The target is a DNA-binding protein from Actinomycetota, or possibly one domain of it.

Target sequence: MRNRLRTLRAERRWSQADLADRCQVSRQTINAIETERYDPGLPLAFTLAGIFELTIEEIFFPDRADRADHADRPDGPAASGTRR

Starting minibinder sequence: MSERERRLRSDLRWFLFMLRREARRDGNEEAEREAEELRERLGRGEDPEEIAEELKEVLRRYFDEEYEETLEAMLRRV

Backbone model:
């Protein structure tokens, strides 16, 4: 799941451990989410939104058409293949 | 449509998307089906406040109290 957690955390000068403490999860969990190796559970995702005082769509981006269990993909252009 | 309503619809879509995934992961077919029905109704343009109230009932029935608390916190921020 694509996200802006690293950027948002850095703007507040928080380490991964600092954010983890605020969310009551491990630093490894924060790192795994930031690197897209783990998708946060629902309470954690919305807790993050509350911590940064943003909507969920300002932090997480649903347009991974091939990987998402989205029932609805509201406005994604073909999100296939952002090439590196 | 008001900015608040737009944000509420977006947050509810995300909430229902994640909820449906967790229900599927947990093998809870009833919860998955009910979350999908709410998602479809929201996509058809039904009133998001009504969807949110019905979502509270789904959360009370199938999920820990933390999930309803999460929804309520989200609603206060919108």
């Amino acid at each position: 799941m694509r996200n802006r957690l690293r950027t948002l955390r850095a703007e507040r000068r928080w380490s991964q451990a600092d954010l983890a403490d605020r969310c009551q999860v491990s630093r490894q969990t924060i790192n795994a989410i930031e690197t897209e190796r783990y998708d946060p559970g629902l309470p954690l995702a919305f807790t993050l939104a509350g911590i940064f005082e943003l909507t969920i769509e300002e932090i997480f981006f649903p347009d991974r058409a091939d990987r998402a269990d989205h029932a609805d993909r509201p406005d994604g252009p073909a999100a296939s293949g952002t090439r590196r | 449509m008001s900015e608040r309503e737009r944000r509420l619809r977006s947050d509810l879509r995300w909430f229902l998307f994640m909820l449906r995934r967790e229900a599927r992961r947990d093998g809870n077919e009833e919860a998955e089906r009910e979350a999908e029905e709410l998602r479809e109704r929201l996509g058809r343009g039904e009133d998001p406040e009504e969807i949110a109230e019905e979502l509270k009932e789904v959360l009370r029935r199938y999920f820990d109290e933390e999930y309803e608390e999460t929804l309520e916190a989200m609603l206060r921020r919108v």

Nothing here is measured in a lab: every structure and every effect on binding is a computed prediction.

When Arg7Phe+Tyr67Val is introduced into the starting binder, predicted binding declines sharply. In the parent sequence, Arg7 on helix 1 rests against target Thr55, and Tyr67 on helix 4 covers target Leu42 and Pro43. The variant cannot be placed reliably on the target. Valine may be too short to cover that nonpolar patch, but either mutation could be responsible, and neither is kept.

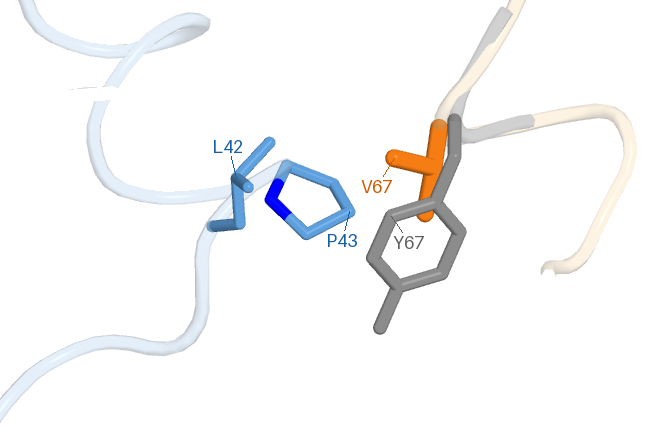
Tyr67Val beside target Leu42 and Pro43, with the old side chain gray, the new one orange and target residues blue. Each close-up shows one of several predicted models, with close polar atoms joined by dashes; a bond that most other predictions lack is treated as absent in the text.

If Asp11Phe is tested, it is expected to come out far behind the parent sequence. Asp11 on helix 1 hydrogen-bonds to the backbone of target Ile56, whereas phenylalanine only grazes target Glu57, and the binder shifts position. A bulky ring probably fits poorly here, and Asp11 stays.

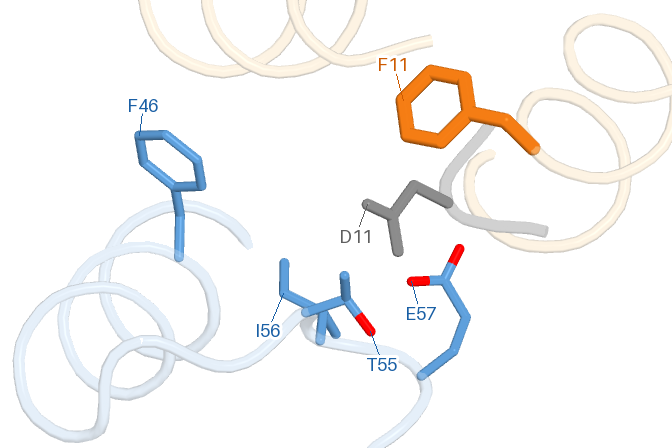
Asp11Phe with target Phe46, Thr55, Ile56 and Glu57.

Once Arg21Met+Glu66Asp is introduced, the design becomes a much weaker binder in the prediction. Binder Arg21 loses its salt bridge to target Asp39, and binder Glu66 its contact with target Pro43. Neither replacement finds a stable partner, and the binder moves. The two losses cannot be weighed separately, and both mutations are dropped.

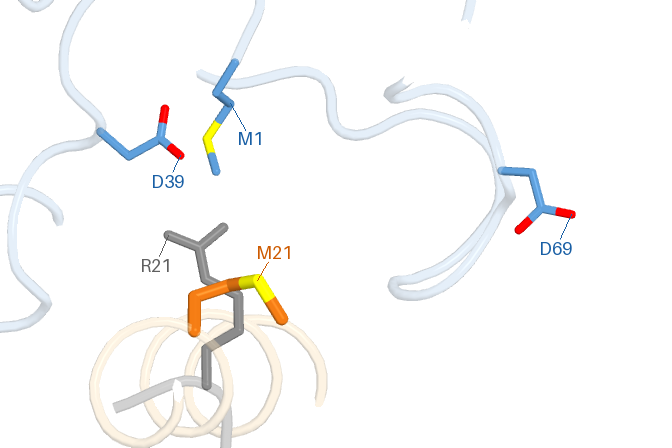
Arg21Met with target Met1, Asp39 and Asp69.

Introduced into this binder, Ser10Tyr is a large setback for predicted binding. Ser10 on helix 1 hydrogen-bonds to target Glu57, while the variant has no dependable bound arrangement. Tyrosine also offers a hydroxyl, but at the end of a long, rigid ring that probably cannot occupy the same space. Serine is retained.

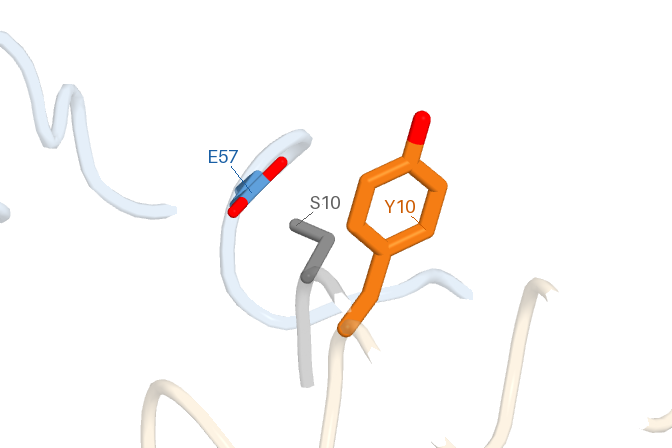
Ser10Tyr beside target Glu57.

The Trp14Tyr+Met18Phe variant is predicted to bind more strongly than the parent sequence. On helix 1, Tyr14 keeps tryptophan's contacts with target Ile56 and Pro62, giving up Phe60 and Phe61 and adding Glu57. Binder Phe18 keeps methionine's contacts with target Leu42 and Ala45 and also reaches Met1 and Ile56. Nearby, binder Phe17 gains target Met1 and Pro62. Moving bulk one turn along the helix may fill this hydrophobic surface more evenly. Both mutations are carried forward.

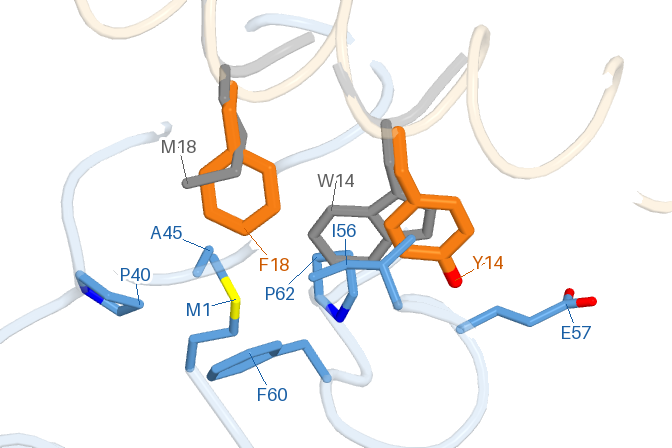
Trp14Tyr+Met18Phe among target Met1, Ala45, Ile56, Glu57, Phe60 and Pro62.

When Arg21Gly+Glu22Ile is introduced into the parent sequence, modelled binding falls steeply. Glycine removes the salt bridge to target Asp39, and isoleucine cannot reproduce the hydrogen bond from binder Glu22 to the backbone of target Leu42. The binder repositions, leaving its Ile22 against target Gly81. Lost polar anchoring is a plausible cause, and glycine may also loosen helix 1. The pair is discarded.

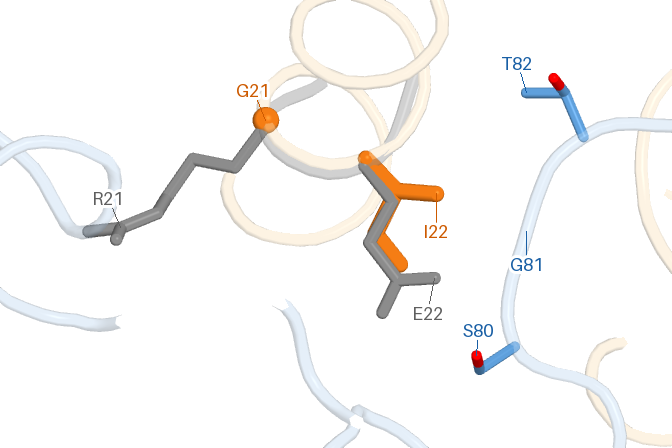
Arg21Gly+Glu22Ile with target Ser80, Gly81 and Thr82.

If Ser10Lys+Tyr67Thr is tested, its predicted binding comes out far behind that of the parent sequence. It replaces both the serine bonded to target Glu57 and the ring lying over target Leu42 and Pro43, and no trustworthy complex emerges. Lysine could in principle pair with glutamate, but any such attraction appears insufficient here. Neither mutation is adopted.

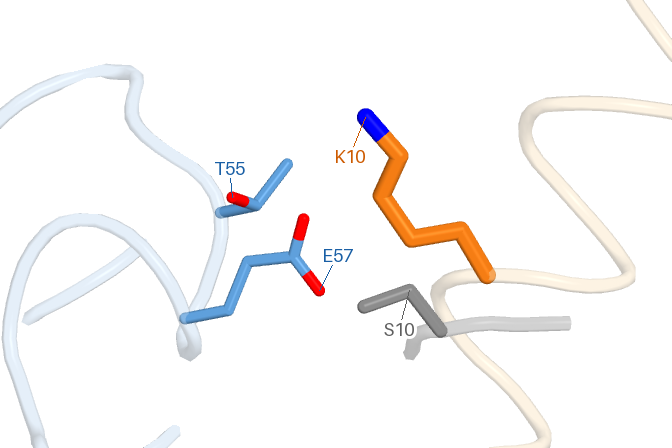
Ser10Lys near target Thr55 and Glu57.

Once Asp11Asn+Thr70Met is introduced, the design is predicted to become a far weaker binder. Binder position 11 only skims the target before and after. On helix 4, Met70 keeps threonine's contacts with target Leu42 and Phe46 and adds Pro43, while target Phe46 gains binder Ala73 and loses binder Phe15. The longer side chain may disturb neighbouring packing, although an effect of the asparagine cannot be excluded. The parent sequence stands.

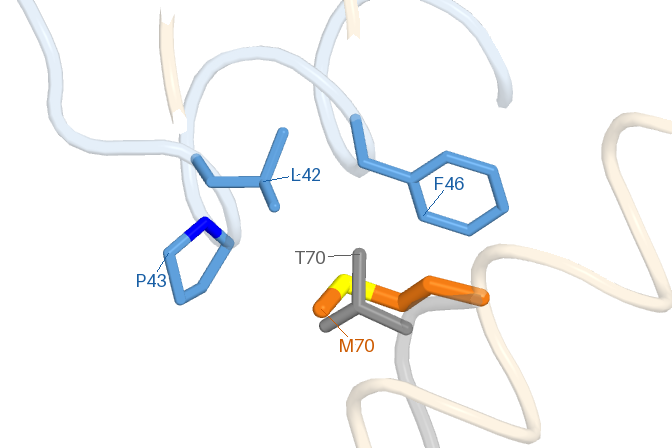
Thr70Met against target Leu42, Pro43 and Phe46.

Introduced into this binder, Glu22Asp is an improvement for predicted binding. Asp22 on helix 1 still touches target Gly41 and hydrogen-bonds to the backbone of target Leu42, though it no longer packs against that leucine. No new contact explains the gain. Perhaps the shorter side chain gives up less freedom when it makes the same bond. Asp22 joins the parent sequence.

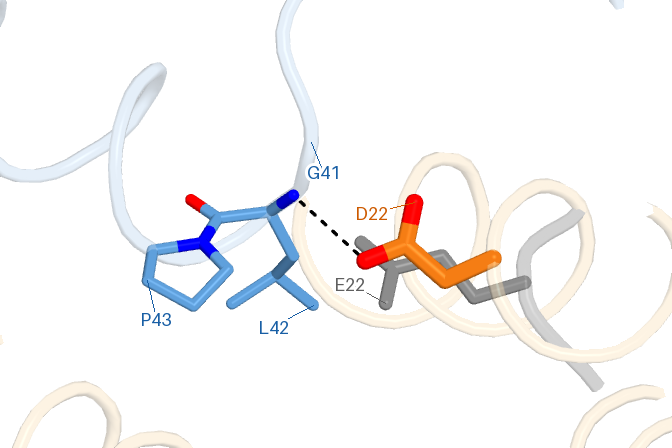
Glu22Asp beside target Gly41, Leu42 and Pro43.

The Tyr67Leu variant is expected to show much weaker binding than the parent sequence. Leucine still meets target Leu42 and Pro43, but the binder shifts: its Phe17 leaves target Met1 and Asp66, and its Asp22 leaves target Gly41. This suggests that tyrosine's size and shape help seat the whole binder, which hydrophobicity alone does not achieve. Tyrosine stays.

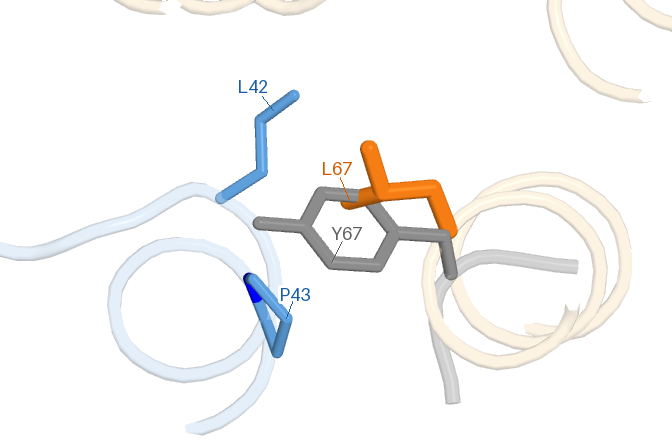
Tyr67Leu against target Leu42 and Pro43.

When Phe17Ile+Arg21Gln is introduced into the parent sequence, computed binding improves. Binder Phe17 touches target Met1, Pro62, Asp66 and Arg67, whereas isoleucine touches only Pro62. Binder Gln21 rests against target Asp39 in place of the salt bridge. These reduced contacts do not explain the gain, but they show that the salt bridge is dispensable in this setting. Both helix 1 mutations are kept.

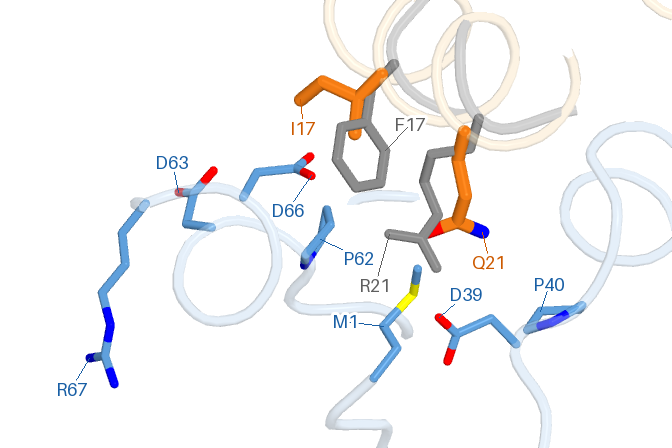
Phe17Ile+Arg21Gln with target Met1, Asp39, Pro62, Asp66 and Arg67.

If Tyr14Phe+Phe15Asp is tested, it is predicted to trail the parent sequence by a wide margin. In the parent, Tyr14 meets target Ile56, Glu57 and Pro62, and Phe15 lies against target Leu42 and Phe46. The variant's placement is too uncertain to read contacts from. Putting a charge against that nonpolar patch seems costlier than removing a hydroxyl, though the mutations are not tested separately. Both are rejected.

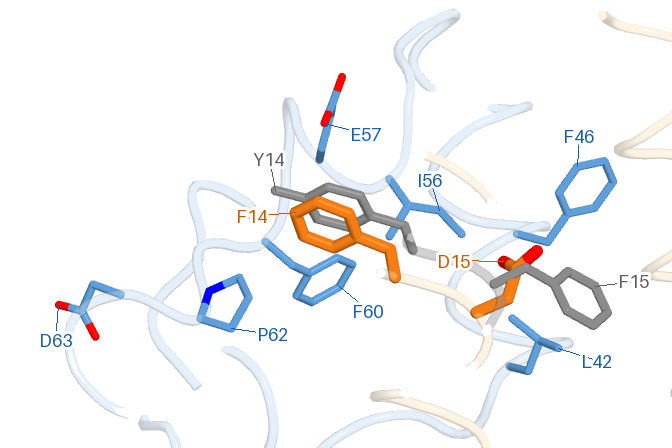
Tyr14Phe+Phe15Asp with target Leu42, Phe46, Ile56, Glu57 and Pro62.

Once Thr70Ile is introduced, the design is predicted to be neither a tighter nor a weaker binder. Isoleucine retains the contacts with target Leu42 and Phe46 and adds Pro43. It branches close to the backbone as threonine does, which may be why it is tolerated, but the added contact brings no clear benefit. Binder Thr70 remains.

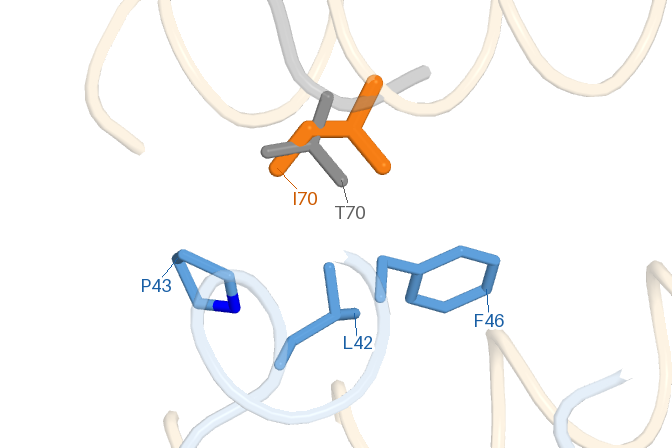
Thr70Ile against target Leu42, Pro43 and Phe46.

Introduced into this binder, Gln21His+Tyr67Asn is a major setback for modelled binding. Binder position 21 switches from touching target Asp39 to hydrogen-bonding with target Asp66, and binder Asn67 keeps target Pro43 but loses Leu42. Binder Asp22 also loses its hold on target Gly41 and the Leu42 backbone. The new hydrogen bond apparently cannot offset these losses, and neither mutation is carried forward.

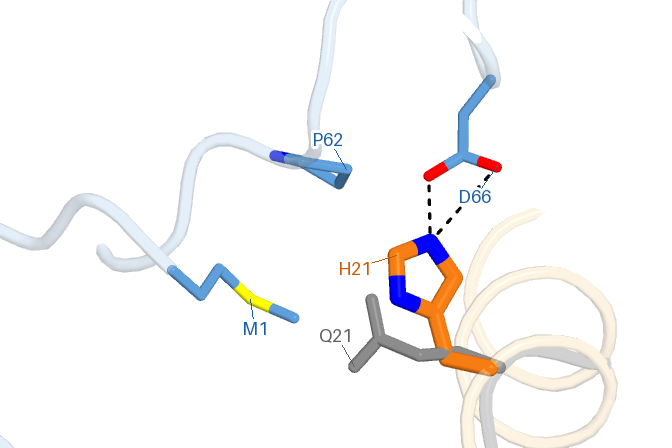
Gln21His with target Met1, Pro62 and Asp66.

The Asp11Ala variant is expected to show binding on par with the parent sequence. In this parent, Asp11 merely brushes target Phe46, and alanine does the same. The carboxylate therefore seems unnecessary here, which fits the idea that phenylalanine was a problem of bulk. Asp11 is left in place.

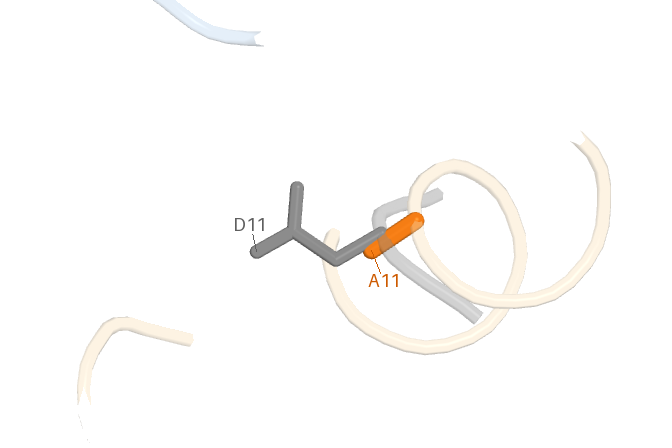
Asp11Ala, with no target residue close enough to be drawn.

When Tyr14Met+Arg77Leu is introduced into the parent sequence, predicted binding improves. Binder Met14 keeps the contacts with target Ile56, Glu57 and Pro62 and also reaches Phe60. On helix 4, Arg77 only grazes target Ala49 and Gly50, and leucine makes no lasting contact. Flexible methionine may follow the hydrophobic surface more closely, although the leucine could contribute indirectly. Both mutations are kept.

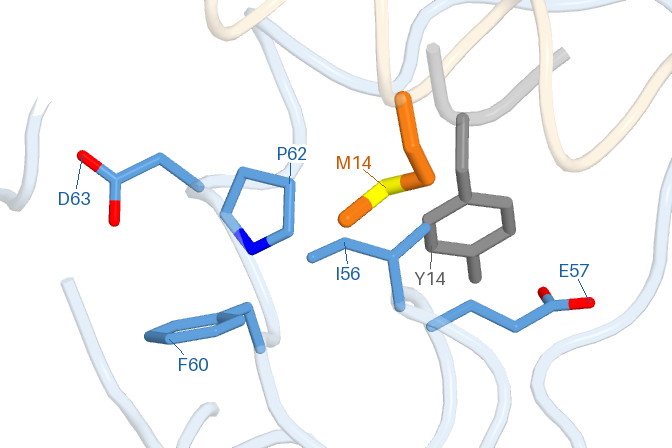
Tyr14Met among target Ile56, Glu57, Phe60 and Pro62.

The best design overall carries Trp14Met+Phe17Ile+Met18Phe+Arg21Gln+Glu22Asp+Arg77Leu. It is predicted to bind far better than the starting binder, and its interface is modelled with confidence.

Final sequence: MSERERRLRSDLRMFLIFLRQDARRDGNEEAEREAEELRERLGRGEDPEEIAEELKEVLRRYFDEEYEETLEAMLRLV

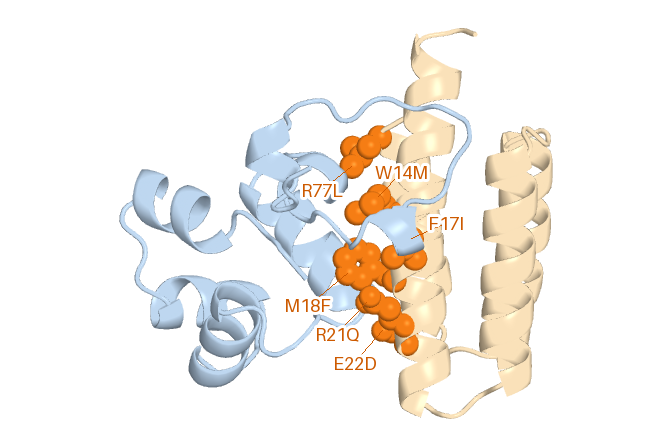
The final complex, with the target pale blue, the binder pale orange and the side chains that differ from the start as orange spheres.

Against this target, the predictions favor a hydrophobic face built from helices 1 and 4. Binder Phe15, Leu19, Tyr67, Thr70 and Met74 together cover target Leu42, Pro43 and Phe46, with binder Glu66 also touching the proline. Binder Phe18 spans target Leu42, Ala45, Ile56 and Phe60, and binder Met14 and Ile17 extend the face to target Pro62. The favored combination is a flexible nonpolar side chain at binder position 14, a branched one at 17 and aromatic rings at 15, 18 and 67, although only position 67 among these is tested alone. Position 70 accepts either threonine or isoleucine.

Around that face, the predictions favor short hydrogen-bonding side chains: binder Ser10 for target Glu57, and binder Asp22 for the backbone of target Leu42. In the final model, binder Arg20 also pairs with target Asp66, and binder Arg25 bonds to target Tyr38 and the Asp39 backbone, though neither arginine is varied. Binder positions 11, 21 and 77 do not appear to need a charge.

The predictions argue against large rings at binder positions 10 and 11, and against smaller replacements for Tyr67. On the evidence of paired mutations only, they also disfavor a negative charge at 15, a nonpolar side chain at 22 and methionine at 70.